Target, bacterial 50S ribosomal protein L33 (residues unprefixed): MIEFYDVKSRSKVKVPEANIVKKKTTRKTKSGATQTRYQFVAEYNGMKLFKFINEETFNKATDIKEGK

Starting antibody Fv (heavy chain H:, light chain L:, each numbered sequentially): VH: EVQLVESGGGLVQPGGSLRLSCAASGFTFSKFFMNWVRQAPGKGLEWVGEIFSKAFDYTTHYAESVKGRFTISRDDSKNSLYLQMNSLKTEDTAVYYCARIPYKFLLTDWEDRETSPWGQGTTVTVSS VL: DIVMTQTPLSLSVTPGQPASISCKSSQSVELSENNIFLNWVLQKPGQSPQRLIYEASNRSSGVPDRFSGSGSGTDFTLKISRVEAEDVGVYYCMQQLKAPTFGQGTKLEIK

Predicted starting complex, target first:
């Protein structure tokens, strides 16, 4: 179970790993620097919930399917 | 170019009603939560309320100071946000801003989180 | 409601000098690691508000590098490394973990 913020109820909720994917996104800034962000994305009560995570957490989450 | 334009402000007596509108352009309005924020003369900013996107059932939340008197609605087909104000009080006198204030966890696109447009405001004066 | 307390409420700064504004929340506005619901907003004289910083430390599009945000939990800081004349205005911190609330504002003036 991983904790997310349910914005609709403004409360913490727990989501099973089976309903979560991990996601990595990158882009270049105007200065040419590369920005990388890591997320868990959960399906919960017909909504998508997002949680930003660090690279270490992303890499350690081997049991969570990687999504696009 | 992203724009938010408020209208419908004016002078109204206590106990009266007023409806504000906010016209949005330059972005996919239906994707975003929308907010009303007000500023009384010489005072700081006060959040009034919000309305979520269709994906979140158009859920609304309100500040306690306006709950039961104000109603937020939207029409995604017209790219428009509304604030219906009833039972107005003198303390509701303010400039009212329409704002897109992104929630951290709702948006995957980088550009969608990096901007937070506010309108220029419309003035509501509640006075006898 | 989460109360946001800013210090100082007023700053008078010589151009080119640094400025620092503190914001404290009555309860944590951080939900787990790297999940901070803290923004900084500037209202320049005669203008509508504009967001400067989101997620405590990320600059909004078009915000100069001299603005930086930091902090976690209940304690947050906005820094301006070298104040310029165009930085005059009122700075607000704002949380959106719960029903959004703003600090009282910090008025920045040029000395």
């Amino acid at each position: 179970m991983i904790e997310f913020y349910d914005v609709k109820s403004r409360s913490k909720v727990k989501v099973p790993e089976a309903n979560i994917v991990k996601k990595k996104t990158t882009r270049k800034t105007k200065s040419g620097a590369t920005q990388t962000r890591y997320q868990f994305v959960a399906e919960y009560n017909g909504m998508k919930l997002f949680k930003f995570i660090n690279e270490e957490t992303f890499n350690k989450a081997t049991d969570i399917k990687e999504g696009k | 170019e992203v724009q938010l334009v408020e209208s419908g402000g004016g002078l109204v007596q206590p106990g009266g009603s007023l409806r504000l509108s906010c016209a949005a352009s330059g972005f996919t309005f239906s994707k975003f939560f929308m907010n009303w924020v007000r500023q009384a003369p010489g005072k700081g900013l006060e959040w009034v309320g919000e309305i979520f996107s269709k994906a979140f059932d158009y859920t609304t939340h309100y500040a306690e100071s306006v709950k039961g008197r104000f109603t937020i609605s939207r029409d995604d087909s017209k790219n428009s946000l509304y604030l219906q104000m009833n039972s107005l009080k003198t303390e509701d006198t303010a400039v009212y801003y329409c704002a897109r204030i992104p929630y951290k966890f709702l948006l995957t696109d980088w550009e969608d989180r990096e901007t937070s447009p506010w309108g220029q405001g419309t003035t509501v004066t509640v006075s006898s | 409601d989460i109360v946001m307390t800013q210090t100082p409420l007023s700053l008078s700064v010589t151009p080119g000098q640094p400025a620092s504004i503190s914001c404290k929340s009555s309860q944590s506005v951080e939900l787990s690691e790297n999940n901070i619901f803290l923004n900084w907003v500037l209202q320049k004289p005669g203008q509508s508000p504009q967001r400067l910083i989101y997620e405590a430390s990320n600059r909004s599009s078009g915000v100069p590098d001299r603005f930086s945000g930091s902090g976690s939990g209940t304690d947050f800081t906005l820094k301006i490394s070298r104040v310029e004349a165009e930085d005059v205005g009122v700075y607000y911190c704002m949380q959106q973990l719960k029903a959004p609330t703003f600090g009282q504002g910090t008025k920045l003036e040029i000395k």

All structures and binding outcomes here were computed predictions, and none was measured in an assay.

## Mutant 1: H:F105L

The H:F105L mutant was predicted to keep the affinity of the starting design, the first reference. In CDR-H3, the phenylalanine had rested against Y5, F50 and K51, whereas leucine met Y5 and V7. Some surrounding contacts dropped out, including the H:Y103 hydrogen bond to R10, at no evident cost. The substitution was not kept.

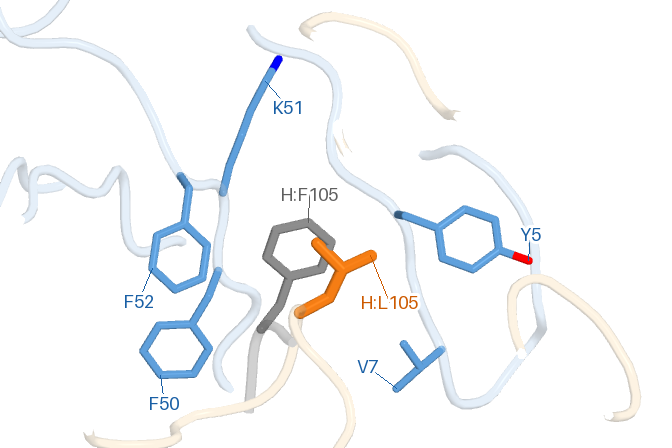
H:F105L near Y5, V7, F50 and K51, with the old side chain gray, the new one orange and target residues blue. Each close-up shows one of several predicted models, with close polar atoms joined by dashes; the text goes by what most predictions agree on, which may be fewer bonds.

## Mutant 2: L:S32T, L:N58E

Relative to the reference, L:S32T with L:N58E was expected to bind about the same. Neither original residue had a steady target contact. The CDR-L1 threonine only grazed E3 and K51, and the CDR-L2 glutamate found no partner. Neither was kept.

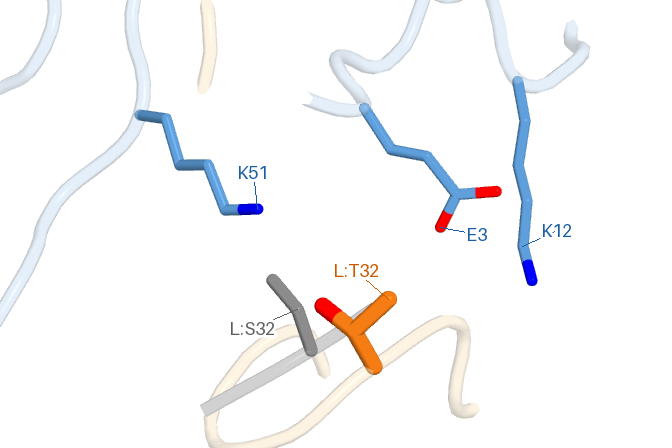
L:S32T with E3, K12 and K51.

## Mutant 3: H:D57G, H:Y103F

Computed against the reference, H:D57G with H:Y103F came out flat for binding. Glycine removed a CDR-H2 salt bridge to K8. In CDR-H3, phenylalanine gave up the hydrogen bond to R10 but lay against Y5, V7 and R10. The added packing may have offset the polar losses. The reference stood.

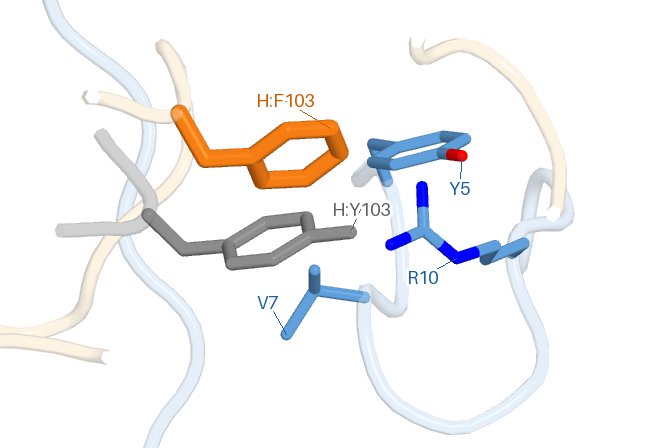
H:Y103F with Y5, V7 and R10.

## Mutant 4: H:F52L, L:S32D

For H:F52L with L:S32D, predicted binding was much higher. The CDR-H2 leucine covered V7 and K8 as phenylalanine had, while aspartate gave an idle CDR-L1 position a salt bridge to K51. Nearby, L:E30 gained a backbone hydrogen bond to K12.

The charge pair was a plausible cause, since neutral threonine had not helped there, but neither substitution was tested alone. Both entered the new reference.

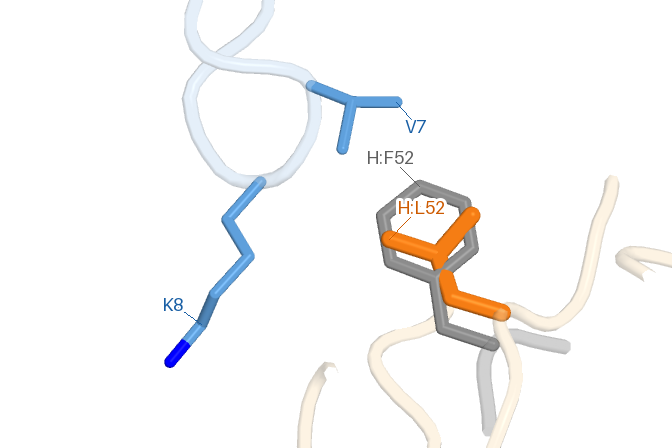
H:F52L with V7 and K8.

## Mutant 5: H:F56I

Benchmarked against the reference, H:F56I ranked about equally for predicted binding. Isoleucine at this CDR-H2 position lost V7 but still reached K8 and M47, suggesting that the ring was dispensable. It was not adopted.

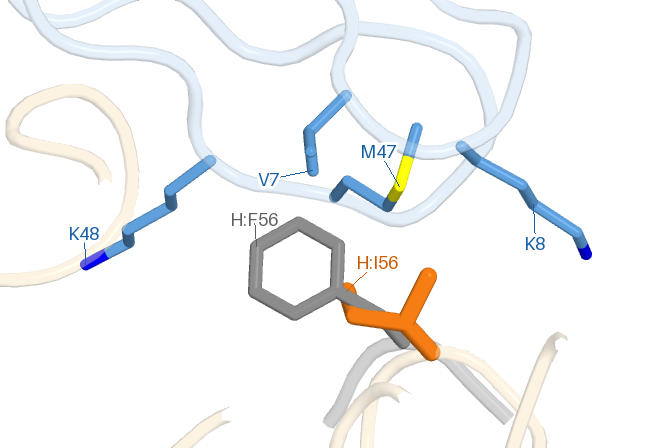
H:F56I with V7, K8 and M47.

## Mutant 6: H:E114D

The computed binding verdict for H:E114D was steady. The shorter acid preserved the salt bridge from CDR-H3 to R27, whose long, flexible side chain could presumably accommodate either length. Glutamate stayed.

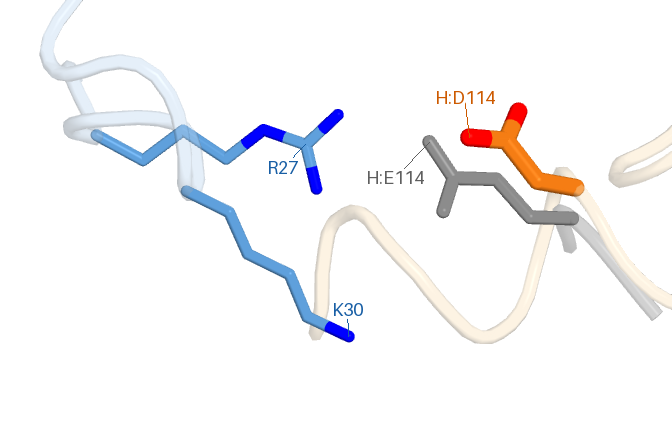
H:E114D with R27 and K30.

## Mutant 7: H:L52A, H:E114T

The mutant carrying H:L52A and H:E114T lost predicted affinity. Alanine fell short of V7 and K8, which leucine had covered, and uncharged threonine gave up the R27 salt bridge. Either loss could have caused the decline, and both substitutions were dropped.

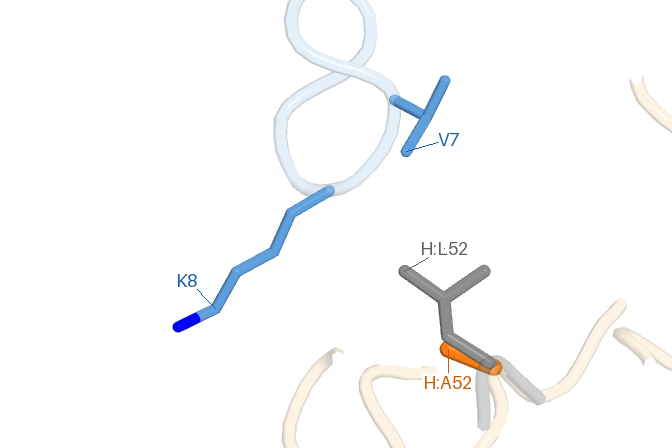
H:L52A with V7 and K8.

## Mutant 8: H:T59W, L:L31F

H:T59W with L:L31F was modelled to bind much like the reference. Tryptophan turned a glancing CDR-H2 contact with K8 into packing. In CDR-L1, phenylalanine retained E3, F4 and K12 and traded K51 for Y5. Backbone hydrogen bonds from L:E30 to K12 and L:Q96 to R10 disappeared, perhaps cancelling any gain. Neither substitution was kept.

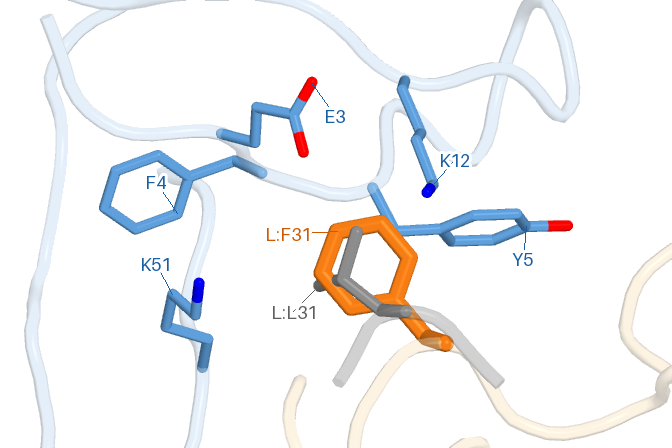
L:L31F with E3, F4, Y5, K12 and K51.

## Mutant 9: H:F56I, H:L107N

The computed outcome of H:F56I with H:L107N was flat for binding. This time isoleucine held only K8, losing V7 and M47. Asparagine shed a faint CDR-H3 contact with R37, and H:F105 regained K51. The lost contacts appeared to matter little, and the reference stood.

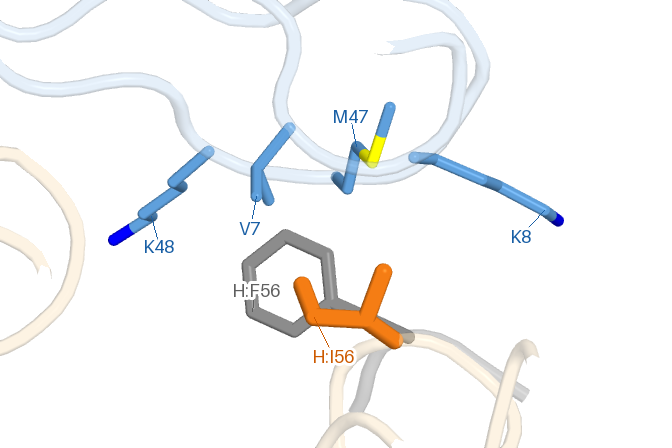
H:F56I with V7, K8, M47 and K48.

## Mutant 10: H:F105L

For H:F105L, now on the mutant 4 background, predicted binding was steady. Leucine kept Y5 and exchanged F50 for K51, and the H:Y103 hydrogen bond to R10 again vanished. A smaller hydrophobic side chain seemed sufficient on both backgrounds. Phenylalanine stayed.

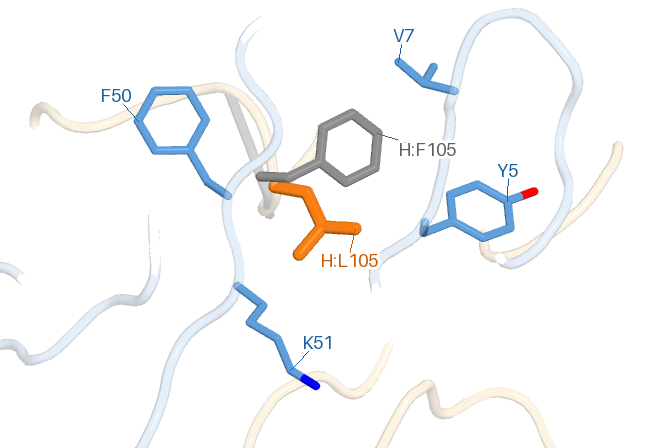
H:F105L with Y5, F50 and K51.

## Mutant 11: L:L97F

Set against the reference, L:L97F ranked higher for predicted binding. This CDR-L3 residue kept its backbone hydrogen bond and packing with Y5, and the ring also reached K12, although L:E30 lost its hydrogen bond to that lysine. A broad aromatic face probably suited both the tyrosine ring and the lysine's hydrocarbon stem. This mutant became the reference.

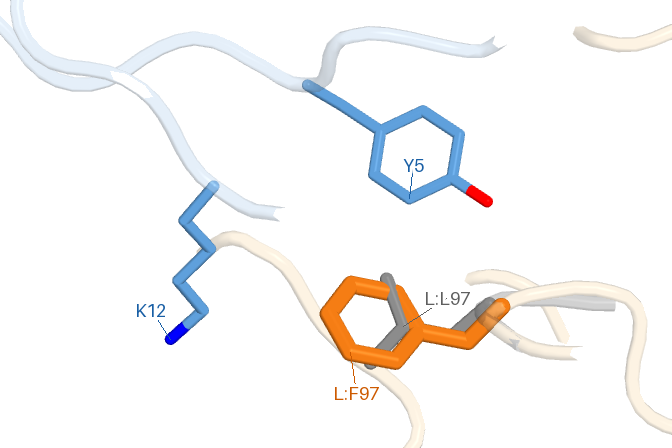
L:L97F with Y5 and K12.

## Mutant 12: L:Q96F, L:F97V

With L:Q96F and L:F97V in CDR-L3, computed binding worsened sharply. Valine held Y5 but lost K12. L:F96 made a backbone hydrogen bond to R10, which glutamine had only brushed, while H:H61 lost its own hydrogen bond to R10. Removing the L:F97 ring likely hurt, though the added bulk next door may also have contributed. Both substitutions were discarded.

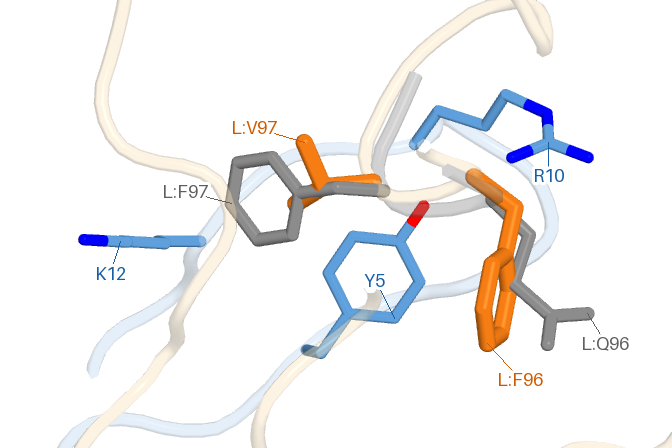
L:F97V and L:Q96F with Y5, R10 and K12.

## Mutant 13: H:R113V, L:A99L

The H:R113V and L:A99L mutant kept its predicted affinity. Valine removed a CDR-H3 positive charge close to R37 but made no steady contact itself. The CDR-L3 leucine, like alanine, only skimmed R10. Easing the apparent repulsion brought no net benefit in this pair, and the reference stood.

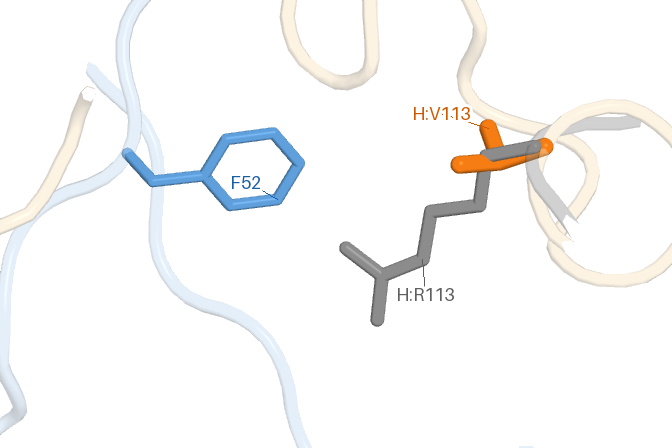
H:R113V with F52.

## Mutant 14: H:D109E, H:W110Y

Relative to the reference, H:D109E with H:W110Y was predicted to bind about the same. In CDR-H3, tryptophan had spread over T26, R27, Q35, T36 and R37, and aspartate had grazed R37. Neither replacement held a steady contact, so the contacts did not explain the unchanged outcome. Neither was kept.

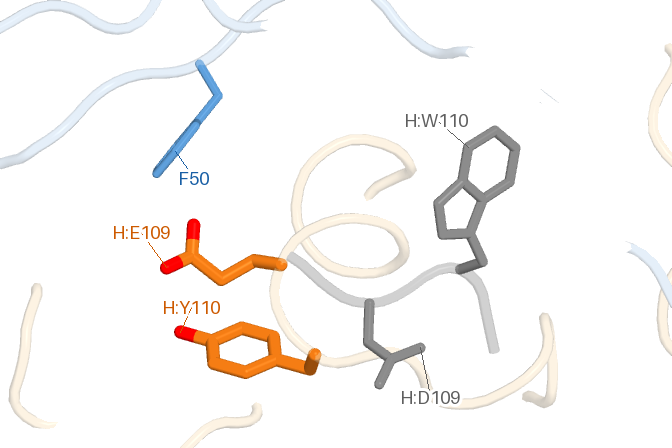
H:W110Y and H:D109E with F50, the old binder superimposed on the new pose.

## Mutant 15: H:K104S, H:L107E

Computed against the reference, H:K104S with H:L107E was positive for binding. Serine only brushed F52, where lysine had packed, and glutamate lost leucine's slight contact with R37. The gains lay elsewhere: H:F105 made a backbone hydrogen bond to Q39 and settled against F52, and L:N34 reached I53.

CDR-H3 may have seated better, or its more negative charge may have suited this basic target. The two substitutions were not separated, and both entered the reference.

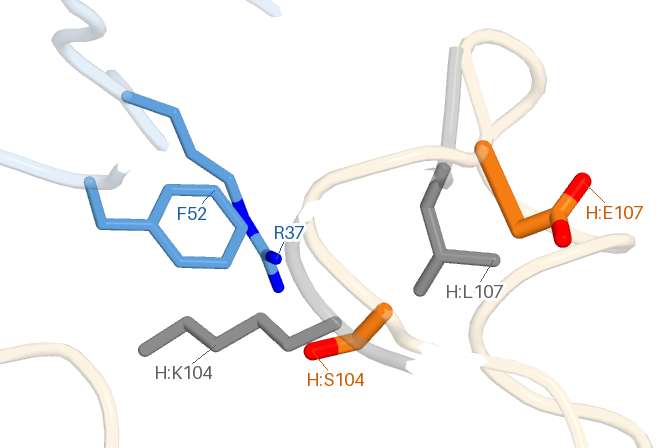
H:K104S and H:L107E with R37 and F52.

## Mutant 16: L:F97W, L:P100Q

For L:F97W with L:P100Q, modelled binding held steady. Tryptophan reproduced the contacts with Y5 and K12, consistent with a preference for an aromatic ring. Glutamine lost proline's marginal contact with R10. The H:E50 salt bridge and H:H61 hydrogen bond to R10 also went, as did the bond to Q39, while H:T108 gained F50. The reference was unchanged.

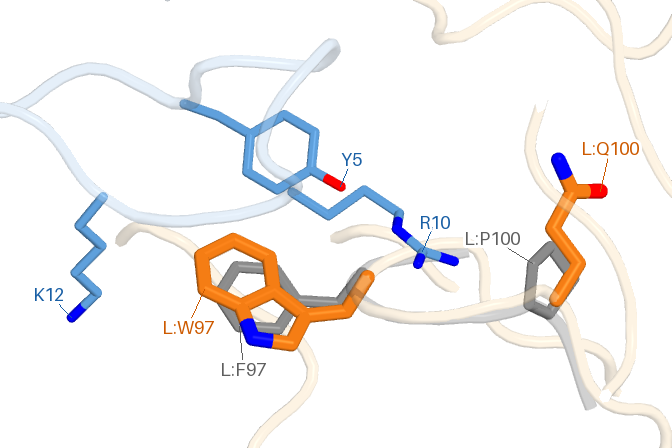
L:F97W and L:P100Q with Y5, R10 and K12.

## Mutant 17: L:L31W, L:F37L

Benchmarked against the reference, L:L31W with L:F37L ranked lower for predicted binding. In CDR-L1, tryptophan gained Y5 but lost E3 and K12, and leucine scarcely reached Y5, where phenylalanine had packed. H:Y103 also lost Y5, and L:F97 lost K12. Redistributing bulk probably disturbed this cluster, though neither substitution could be blamed alone. Both were dropped.

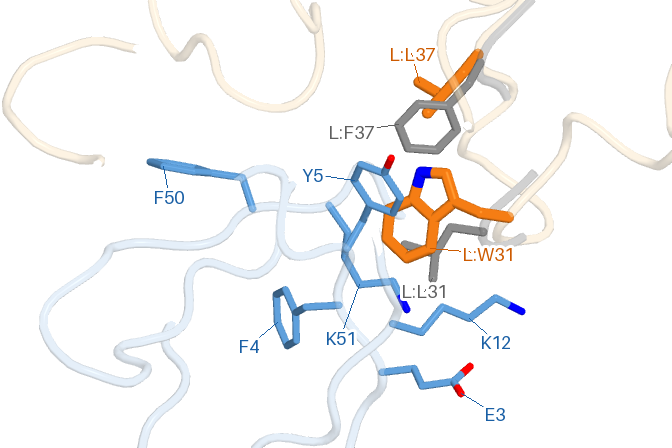
L:L31W and L:F37L with E3, F4, Y5, K12 and K51.

## Final design

The best design was mutant 15, carrying H:F52L, H:K104S, H:L107E, L:S32D and L:L97F. It was predicted to bind far better than the start, and its interface was modelled with confidence.

Final sequence: VH: EVQLVESGGGLVQPGGSLRLSCAASGFTFSKFFMNWVRQAPGKGLEWVGEILSKAFDYTTHYAESVKGRFTISRDDSKNSLYLQMNSLKTEDTAVYYCARIPYSFLETDWEDRETSPWGQGTTVTVSS VL: DIVMTQTPLSLSVTPGQPASISCKSSQSVELDENNIFLNWVLQKPGQSPQRLIYEASNRSSGVPDRFSGSGSGTDFTLKISRVEAEDVGVYYCMQQFKAPTFGQGTKLEIK

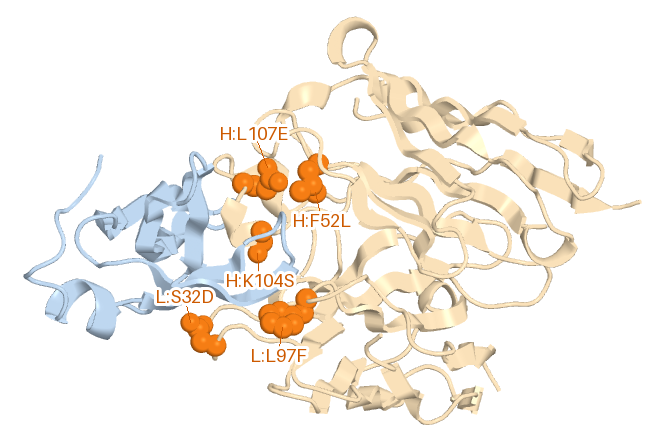
The final complex, with the target pale blue, the binder pale orange and side chains that differ from the start as orange spheres.

## What the predictions favored

The predictions favored hydrophobic cover around Y5 and K12. The clearest preference was for an aromatic residue at L:97, supported by L:L31 and L:F37. A second patch, V7 and K8, was covered by leucine at H:52 and a hydrophobic residue at H:56. Both H:56 and H:105 tolerated aliphatic side chains.

They also favored acids facing the target's basic residues: aspartate at L:32 for K51, and either acid at H:114 for R27. A less positive CDR-H3, with H:S104 and H:E107 together, fared better too. Not every visible contact mattered, since mutants lacking those of H:D57 or H:W110 held level.

The changes to avoid were each seen only as pairs: shrinking H:52 while neutralizing H:114, enlarging L:96 while removing the L:97 ring, and enlarging L:31 while removing the L:37 ring.